The target was the bacterial NADH-quinone oxidoreductase subunit NuoE.

Target sequence: MLPEQIRAELEIRIAEADHPQELAVDVMLAFQEAAGYLSERALETAAAMLKMHSLEIEEIATFYTFIYREPVGRNVIHVCDSVICWLDGSESLMDYICRKLGIAPGQTTADGKFTLLPACCLGYCDRSPAMMINRKVYGHLSRDRIDDILARFEREEPA

Starting nanobody, numbered sequentially along its chain: QVQLVESGGGLVQAGGSLRLSCAASGLIISLLYLGWFRQAPGKEREFVAAIFISGSTYYADSVKGRFTISRDNSKNTQYLQMNSLKPEDTAVYYCAAGESPFSRRRESYDYWGQGTQVTVSS

Folding the sequences together gives this model.
Amino acid sequence: MLPEQIRAELEIRIAEADHPQELAVDVMLAFQEAAGYLSERALETAAAMLKMHSLEIEEIATFYTFIYREPVGRNVIHVCDSVICWLDGSESLMDYICRKLGIAPGQTTADGKFTLLPACCLGYCDRSPAMMINRKVYGHLSRDRIDDILARFEREEPA
Amino acid sequence: QVQLVESGGGLVQAGGSLRLSCAASGLIISLLYLGWFRQAPGKEREFVAAIFISGSTYYADSVKGRFTISRDNSKNTQYLQMNSLKPEDTAVYYCAAGESPFSRRRESYDYWGQGTQVTVSS
């Protein structure tokens, strides 16, 4: 559920917009920030606010990388799973991180600190091997750099 | 590793114009909500303008019609065009970036520049 002030602000922005459906991602991300993920009920509410057909908004939600349709951990890691994002000839970046965290792609660590998601190229392939944690880009990765980066997030306390 | 660097501030006469730039590194600004805030001496940091991931723009009432926020994703840079400047616009201006669509709240922004001074003389 959105806080009432935020819902009212979004409704005003929708009413003022020439093309309110262009705000679909922004409205869905507002619901996601409030609840941690975009539930079916929240998506239907967003569709109603935007006067969009359910299929239209569902397609956007499914396609957009940063909309999570299931609960996620405190830190979301997006890993490029293309063939050019390899640490060496025998191990992909995804495979290393899966081993390091003890999870498969799409899963959350038992302590809830990390969720690991595959991603399409989001404009950071020139820094490969690269990953995002909470939309912050970490490029030119090696096993040592990955270990250091993950250790920093592991030391941070959950809320 | 993440840096937001403002430039373009300075001294200008009332009625004049300035264009602020904010170059980002370590972030991809097309994936983020972008904003400008300002802080005058003795006052709290206040919202000036934001641009959503969708490209929709929002402004504080005090600057609406005079200021324009924009971005150039190919240069990973956002801008604030400030026209018809008034002495009350004098402040340190900060660019910001974040993941939250609640663009008016400073708590919604995770990354901040160090600020650039804008001084408007009468």

All structures and binding effects described here came from computation rather than measurement.

## Mutant 1: F52R, E99W, R104E

In the starting binder, which served as the first reference, F52 in CDR2 rested against target D26. In CDR3, E99 lay against target N134 and R135, and R104 sat near the like charge of target R13. The three replacements were evaluated together for their effect on binding, and the prediction was strongly unfavorable. No reliable binding geometry emerged, so the loss could not be traced to any one change.

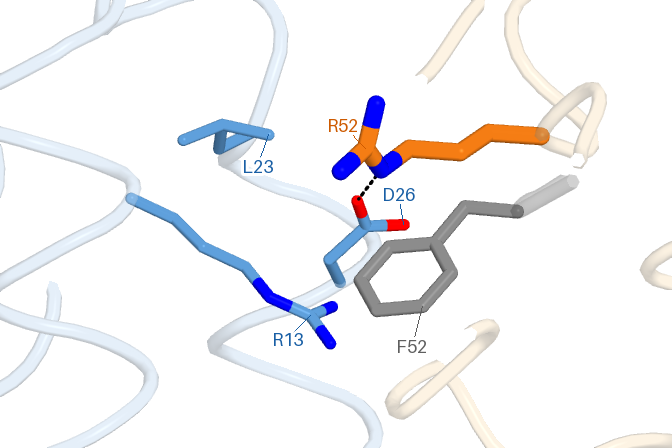
F52R is shown with the old side chain in gray, the new one in orange, and target R13, L23 and D26 in blue. Throughout, dashed lines are the polar contacts of just the one model drawn; the text goes by what most predictions agree on, which may be fewer bonds.

## Mutant 2: S100N

S100 in CDR3 formed a hydrogen bond with target E33. With S100N, the binder was predicted to be on par with the reference, and serine was kept. The asparagine only grazed E33, while binder Y111 gained contact with target K136. Either the hydrogen bond contributed little or the new contact made up for it.

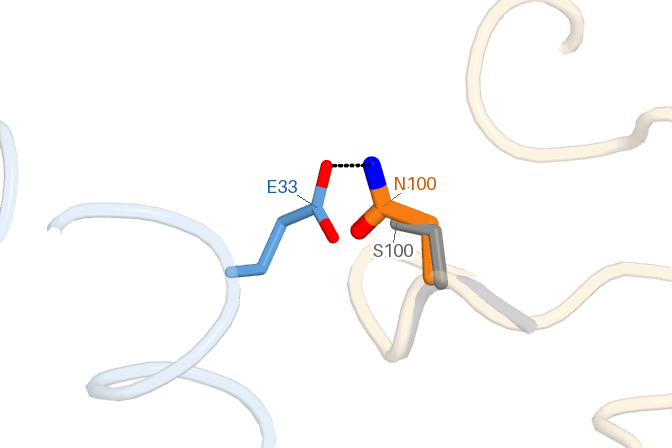
S100N is shown beside target E33.

## Mutant 3: I53M, P101K, F102V

I53 in CDR2 only brushed target D26, L29, Y64 and R135. In CDR3, P101 sat on target L29 and A30, and F102 on target I6, A30 and E33. When these replacements were modeled, the complex was greatly destabilized, and the binder could not be placed with confidence. Putting a charge and a smaller side chain on this largely nonpolar helical surface may have been costly, though no replacement was tested alone.

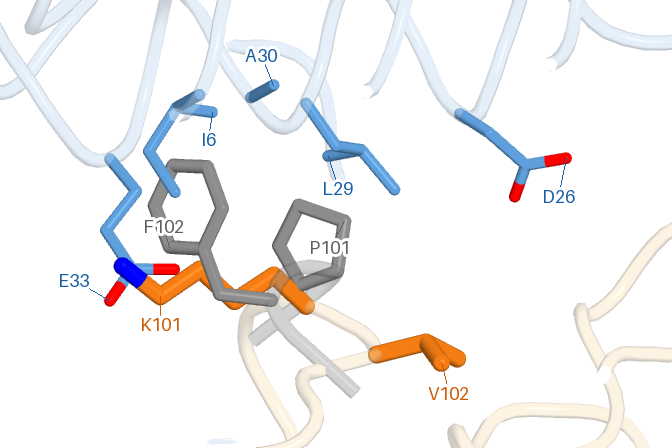
F102V and P101K are shown with the mutant laid onto the reference pose, near target I6, D26, L29, A30 and E33.

## Mutant 4: F52L

The aromatic ring of binder F52 lay against D26 on a target helix. F52L was evaluated for its effect on binding, and the prediction was favorable, making this the new reference.

Leucine kept the contact with D26. Binder P101 gained a backbone hydrogen bond to target R13, and binder R104 no longer sat close to that arginine. The smaller, more flexible side chain probably let R13 settle more comfortably against CDR3.

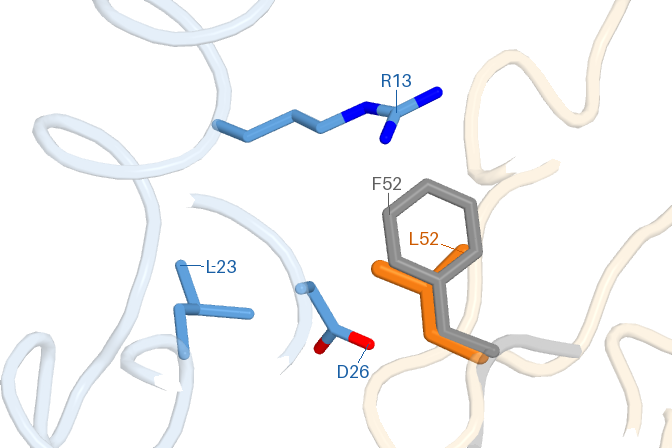
F52L is shown with target R13, L23 and D26.

## Mutant 5: Y58E, E99H, Y111D

Each of these binder positions touched a basic target residue: Y58 in CDR2 met R13, while E99 and Y111 in CDR3 met R135 and K136, respectively. With the three replacements, the nanobody was predicted to bind better than the reference, and all were carried forward.

E58 formed a salt bridge with target R13, and D111 formed another with target K136. H99 stayed against target R135 and hydrogen-bonded to the backbone of target N134. Pairing acids with basic side chains was a plausible source of the gain, but this mutant could not apportion the credit.

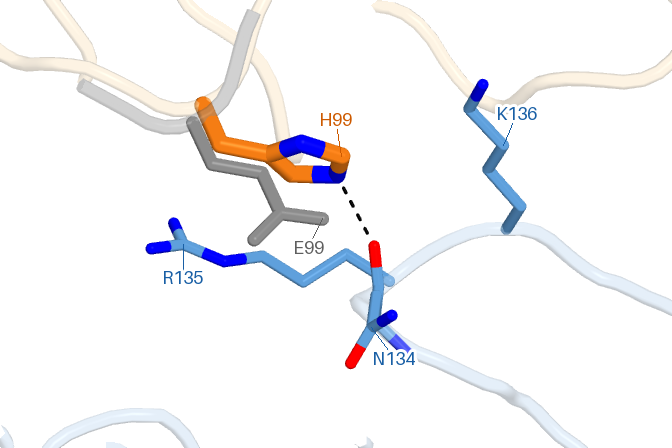
E99H is shown with target N134, R135 and K136.

## Mutant 6: E58Q

Binder E58 held a salt bridge with target R13. When E58Q was modeled, the complex was destabilized, so glutamate stayed. Glutamine made only glancing contact with target E9 and R13, and a salt bridge between binder R105 and target E9 also disappeared. Because glutamine is nearly the same size as glutamate but neutral, the comparison suggested that the charge itself mattered here.

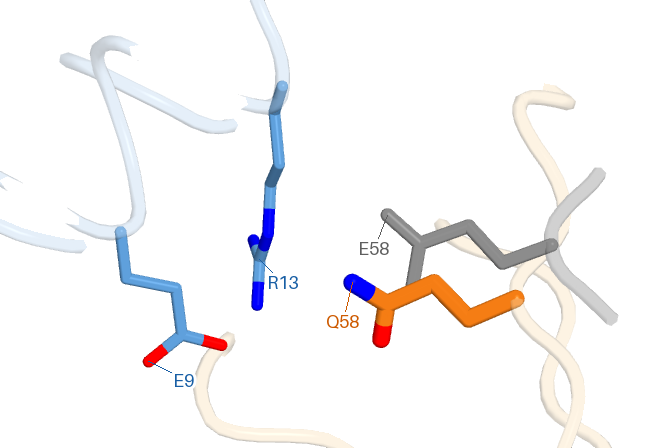
E58Q is shown with target E9 and R13.

## Mutant 7: S56G

S56 in CDR2 just reached target L23. S56G was evaluated for its effect on binding, and the prediction was neutral, leaving the reference unchanged. Glycine made no consistent contact with the target. Binder I53 gained packing against target V25 and F66, while I28 in CDR1 lost its contact with target V137. The serine side chain appeared to contribute little.

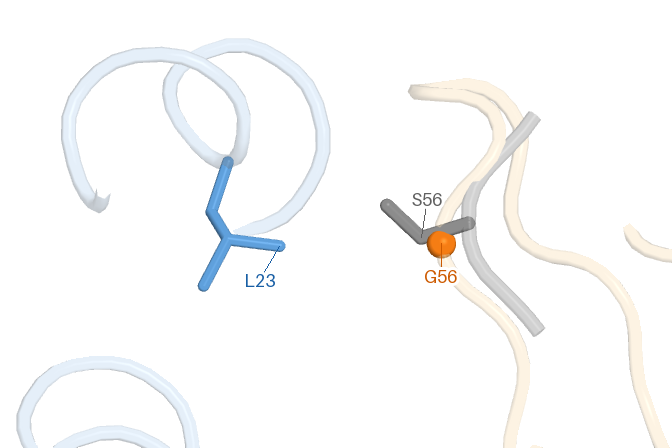
S56G is shown beside target L23.

## Mutant 8: I53L

In the reference, binder I53 leaned on target Y64 and hydrogen-bonded through its backbone to target D26. I53L gave a binder expected to match the reference, and it was not adopted.

Leucine kept the backbone bond but lost the Y64 contact. Binder S54 gained a backbone hydrogen bond to target D26, and binder D110 came against target K136. These exchanges may have balanced out, with the main chain still holding the loop in place.

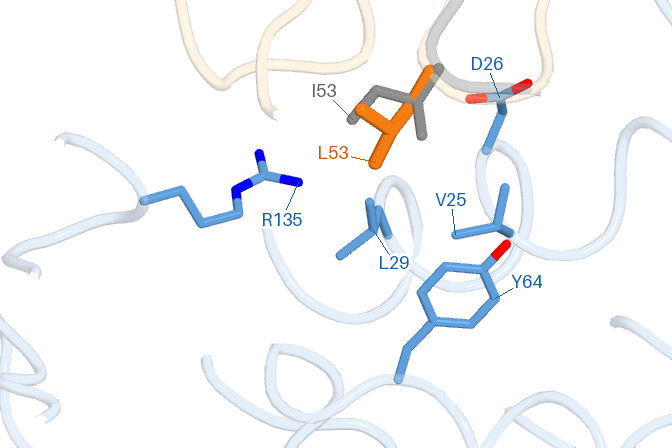
I53L is shown among target V25, D26, L29, Y64 and R135.

## Mutant 9: S100N, R105A, D111G

All three replacements fell in CDR3, where S100 hydrogen-bonded to target E33, R105 paired with target E9, and D111 paired with target K136. When they were modeled, the complex was severely destabilized and had no dependable pose. Since S100N alone had been neutral in the starting binder, removal of the salt bridges was the likelier cause, although their separate roles remained unresolved.

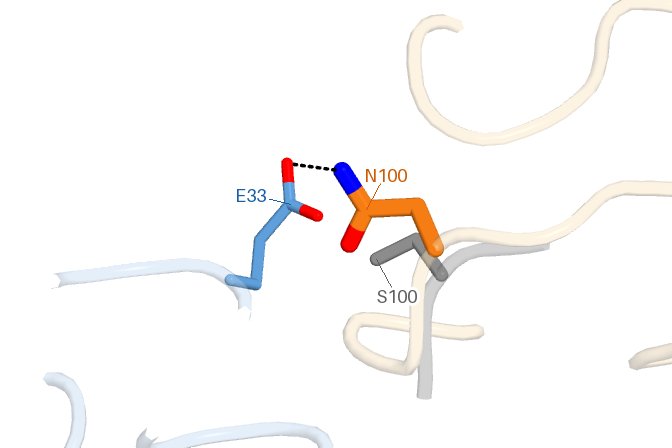
S100N is shown next to target E33.

## Mutant 10: L52P

Binder L52 nestled against target R13 and D26. L52P was evaluated for its effect on binding, and the prediction was strongly unfavorable.

Proline scarcely reached either residue. Binder E58 gained packing against R13, but binder P101 lost its backbone hydrogen bond to it. Proline was probably too short to fill the space, and its ring may also have constrained the CDR2 backbone.

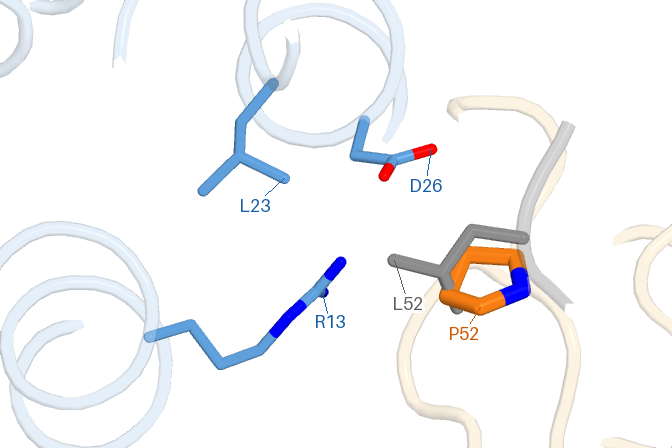
L52P is shown with target R13, L23 and D26.

## Mutant 11: L52Y

L52Y put an aromatic side chain where the binder's leucine had touched target R13 and D26. The resulting nanobody was predicted to be a poorer binder than the reference.

Tyrosine contacted target R13, L23 and D26 and hydrogen-bonded to R13, as did binder S56 and the backbone of binder T57. However, the bond from binder P101 to R13 was lost. That bond had also been absent with phenylalanine, suggesting that a bulky ring here disturbed how R13 met CDR3. Added contacts did not guarantee a better design.

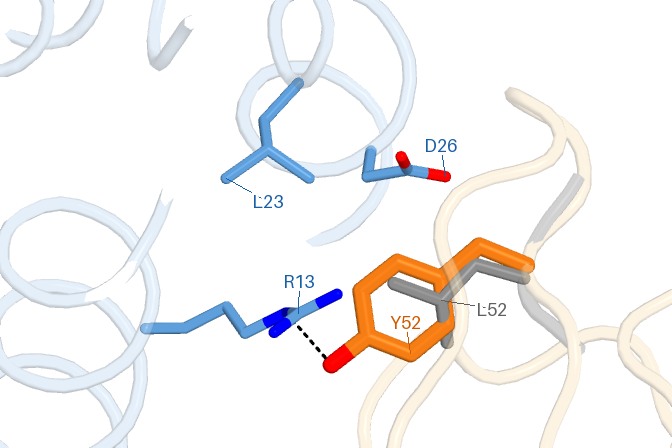
L52Y is shown with target R13, L23 and D26.

## Mutant 12: H99E

Binder H99 lay against target R135 and hydrogen-bonded to the backbone of target N134. When H99E, a return to the starting residue, was modeled, the complex was stabilized, and this mutant became the reference.

Glutamate kept the packing on R135 and added a salt bridge, along with hydrogen bonds involving the backbone of each residue. In CDR2, I53 gained contact with target V25 and F66, and S54 gained a backbone hydrogen bond to target D26. Charge pairing probably drove the improvement, although E99 had not formed this bridge in the starting binder. The result also suggested that mutant 5 had improved despite its histidine.

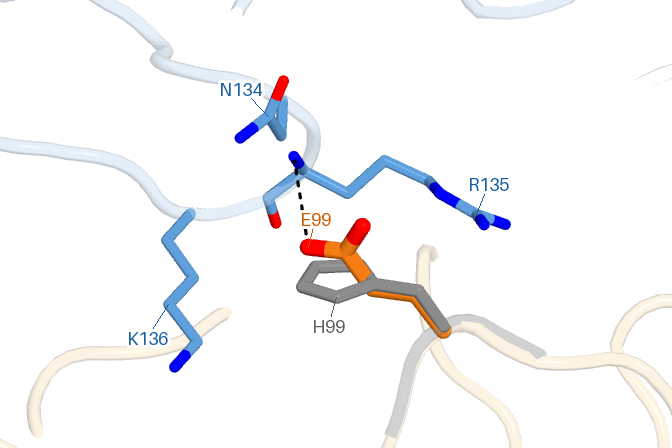
H99E is shown with target N134, R135 and K136.

## Mutant 13: L52I

L52I exchanged the binder leucine touching target R13 and D26 for its isomer. The replacement was evaluated for its effect on binding, and the prediction was strongly unfavorable.

Isoleucine kept contact with D26 but not R13. Binder S54 lost its hydrogen bonds to target D26, and binder F102 lost contact with target E33. A new hydrogen bond from binder S56 to target E22 and packing of binder P101 on target D26 did not compensate. Isoleucine branches closer to the backbone than leucine, which may have displaced neighboring loop residues.

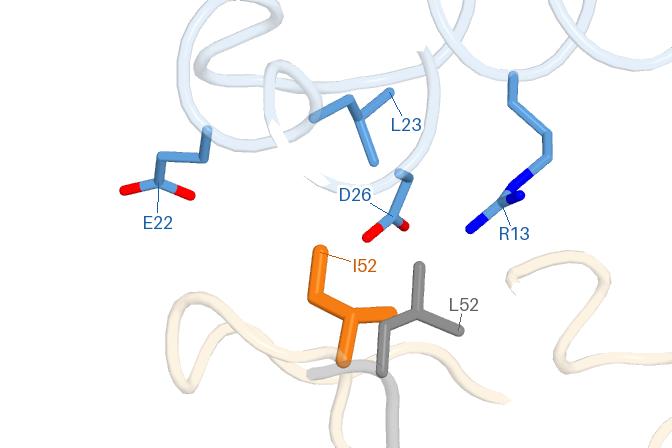
L52I is shown with target R13, E22, L23 and D26.

## Mutant 14: Y33H, I53W, E58Y

Y33 in CDR1 hydrogen-bonded to target D26 and rested on it and target L29. Binder I53 touched target V25 and F66 and bonded to D26 through its backbone, while binder E58 paired with target R13. With all three replaced, the nanobody was predicted to bind far more poorly than the reference.

No trustworthy pose was obtained. Losing the charge at position 58 probably hurt, as in mutant 6, but the effects of the shorter histidine and bulkier tryptophan could not be separated.

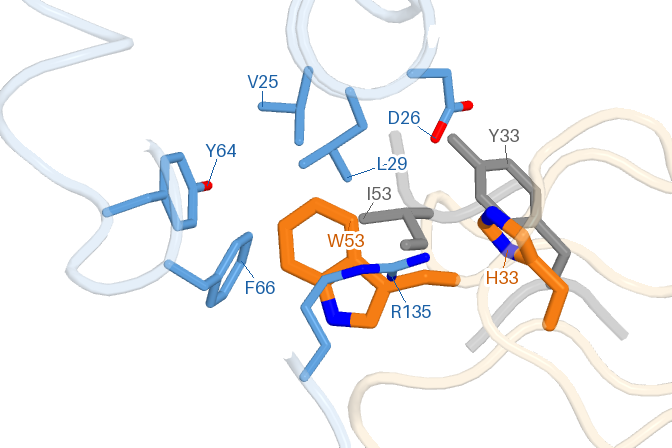
I53W and Y33H are shown among target V25, D26, L29, Y64, F66 and R135.

## Mutant 15: S56T

Binder S56 made only slight contact with target L23. When S56T was modeled, the stability of the complex was essentially unaffected, and serine was retained. Threonine, with its extra methyl group, settled against L23. Together with the glycine result, this suggested that small residues were interchangeable here.

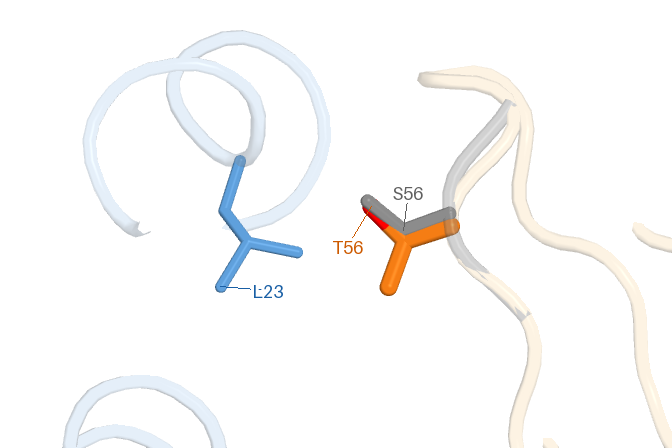
S56T is shown beside target L23.

## Mutant 16: E99W

Binder E99 engaged target R135 through packing, hydrogen bonds and a salt bridge. E99W was evaluated for its effect on binding, and the prediction was strongly unfavorable.

Tryptophan lay against target N134 and R135 without those polar bonds. Binder D111 also lost its salt bridge with target K136, and binder I53 lost contact with target V25 and F66. The large neutral ring probably both removed a charge pair and shifted the surrounding interface, which may also have contributed to the outcome of mutant 1.

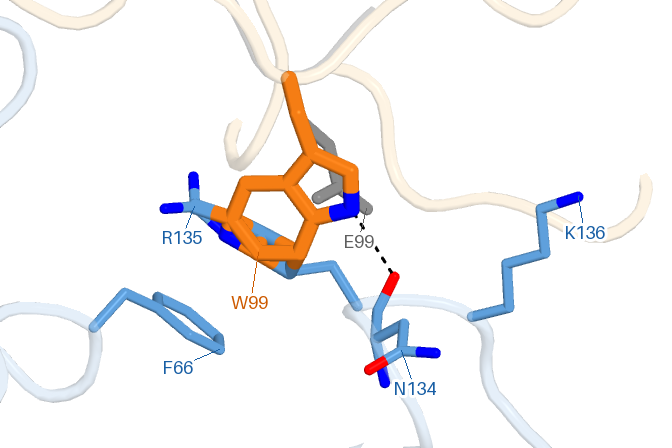
E99W is shown with target F66, N134, R135 and K136.

## The resulting design

The best design was mutant 12, which carried F52L, Y58E and Y111D. It was predicted to bind far better than the starting nanobody, and its interface was modeled with confidence.

Final sequence: QVQLVESGGGLVQAGGSLRLSCAASGLIISLLYLGWFRQAPGKEREFVAAILISGSTEYADSVKGRFTISRDNSKNTQYLQMNSLKPEDTAVYYCAAGESPFSRRRESYDDWGQGTQVTVSS

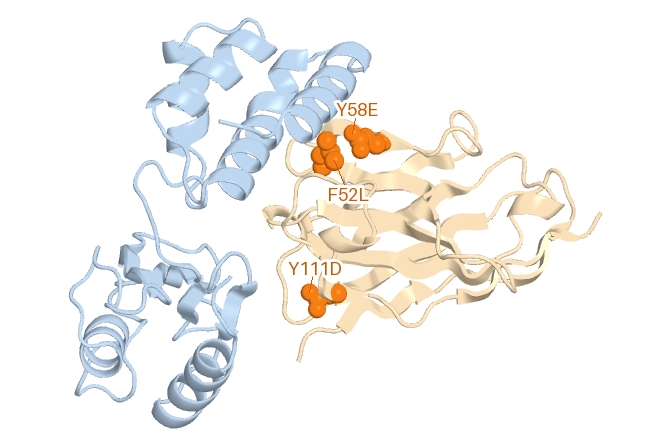
The whole final complex is shown with the target in pale blue, the binder in pale orange, and side chains that differ from the start as orange spheres.

## What the target wants from a binder

The predictions favored complementary charges: binder E58, E99 and D111 faced target R13, R135 and K136, respectively, and binder R105 faced target E9. Single replacements supported the glutamates at 58 and 99, whereas the evidence for 105 and 111 came from combined changes.

At binder position 52, they favored leucine against target R13 and D26. Binder Y33, S54 and the backbone of I53 supplied hydrogen bonds to that aspartate. Nonpolar side chains provided further packing, with binder P101 and F102 covering target I6, L29 and A30, and binder I28, L31 and L32 meeting target F66, Y124, R135 and V137.

There was room for glycine or threonine at binder position 56, leucine at 53 and, on its own, asparagine at 100. The predictions argued against replacing P101 and F102 together, removing the paired charges, putting tryptophan at 99, or exchanging leucine 52 for an aromatic residue, proline or even isoleucine.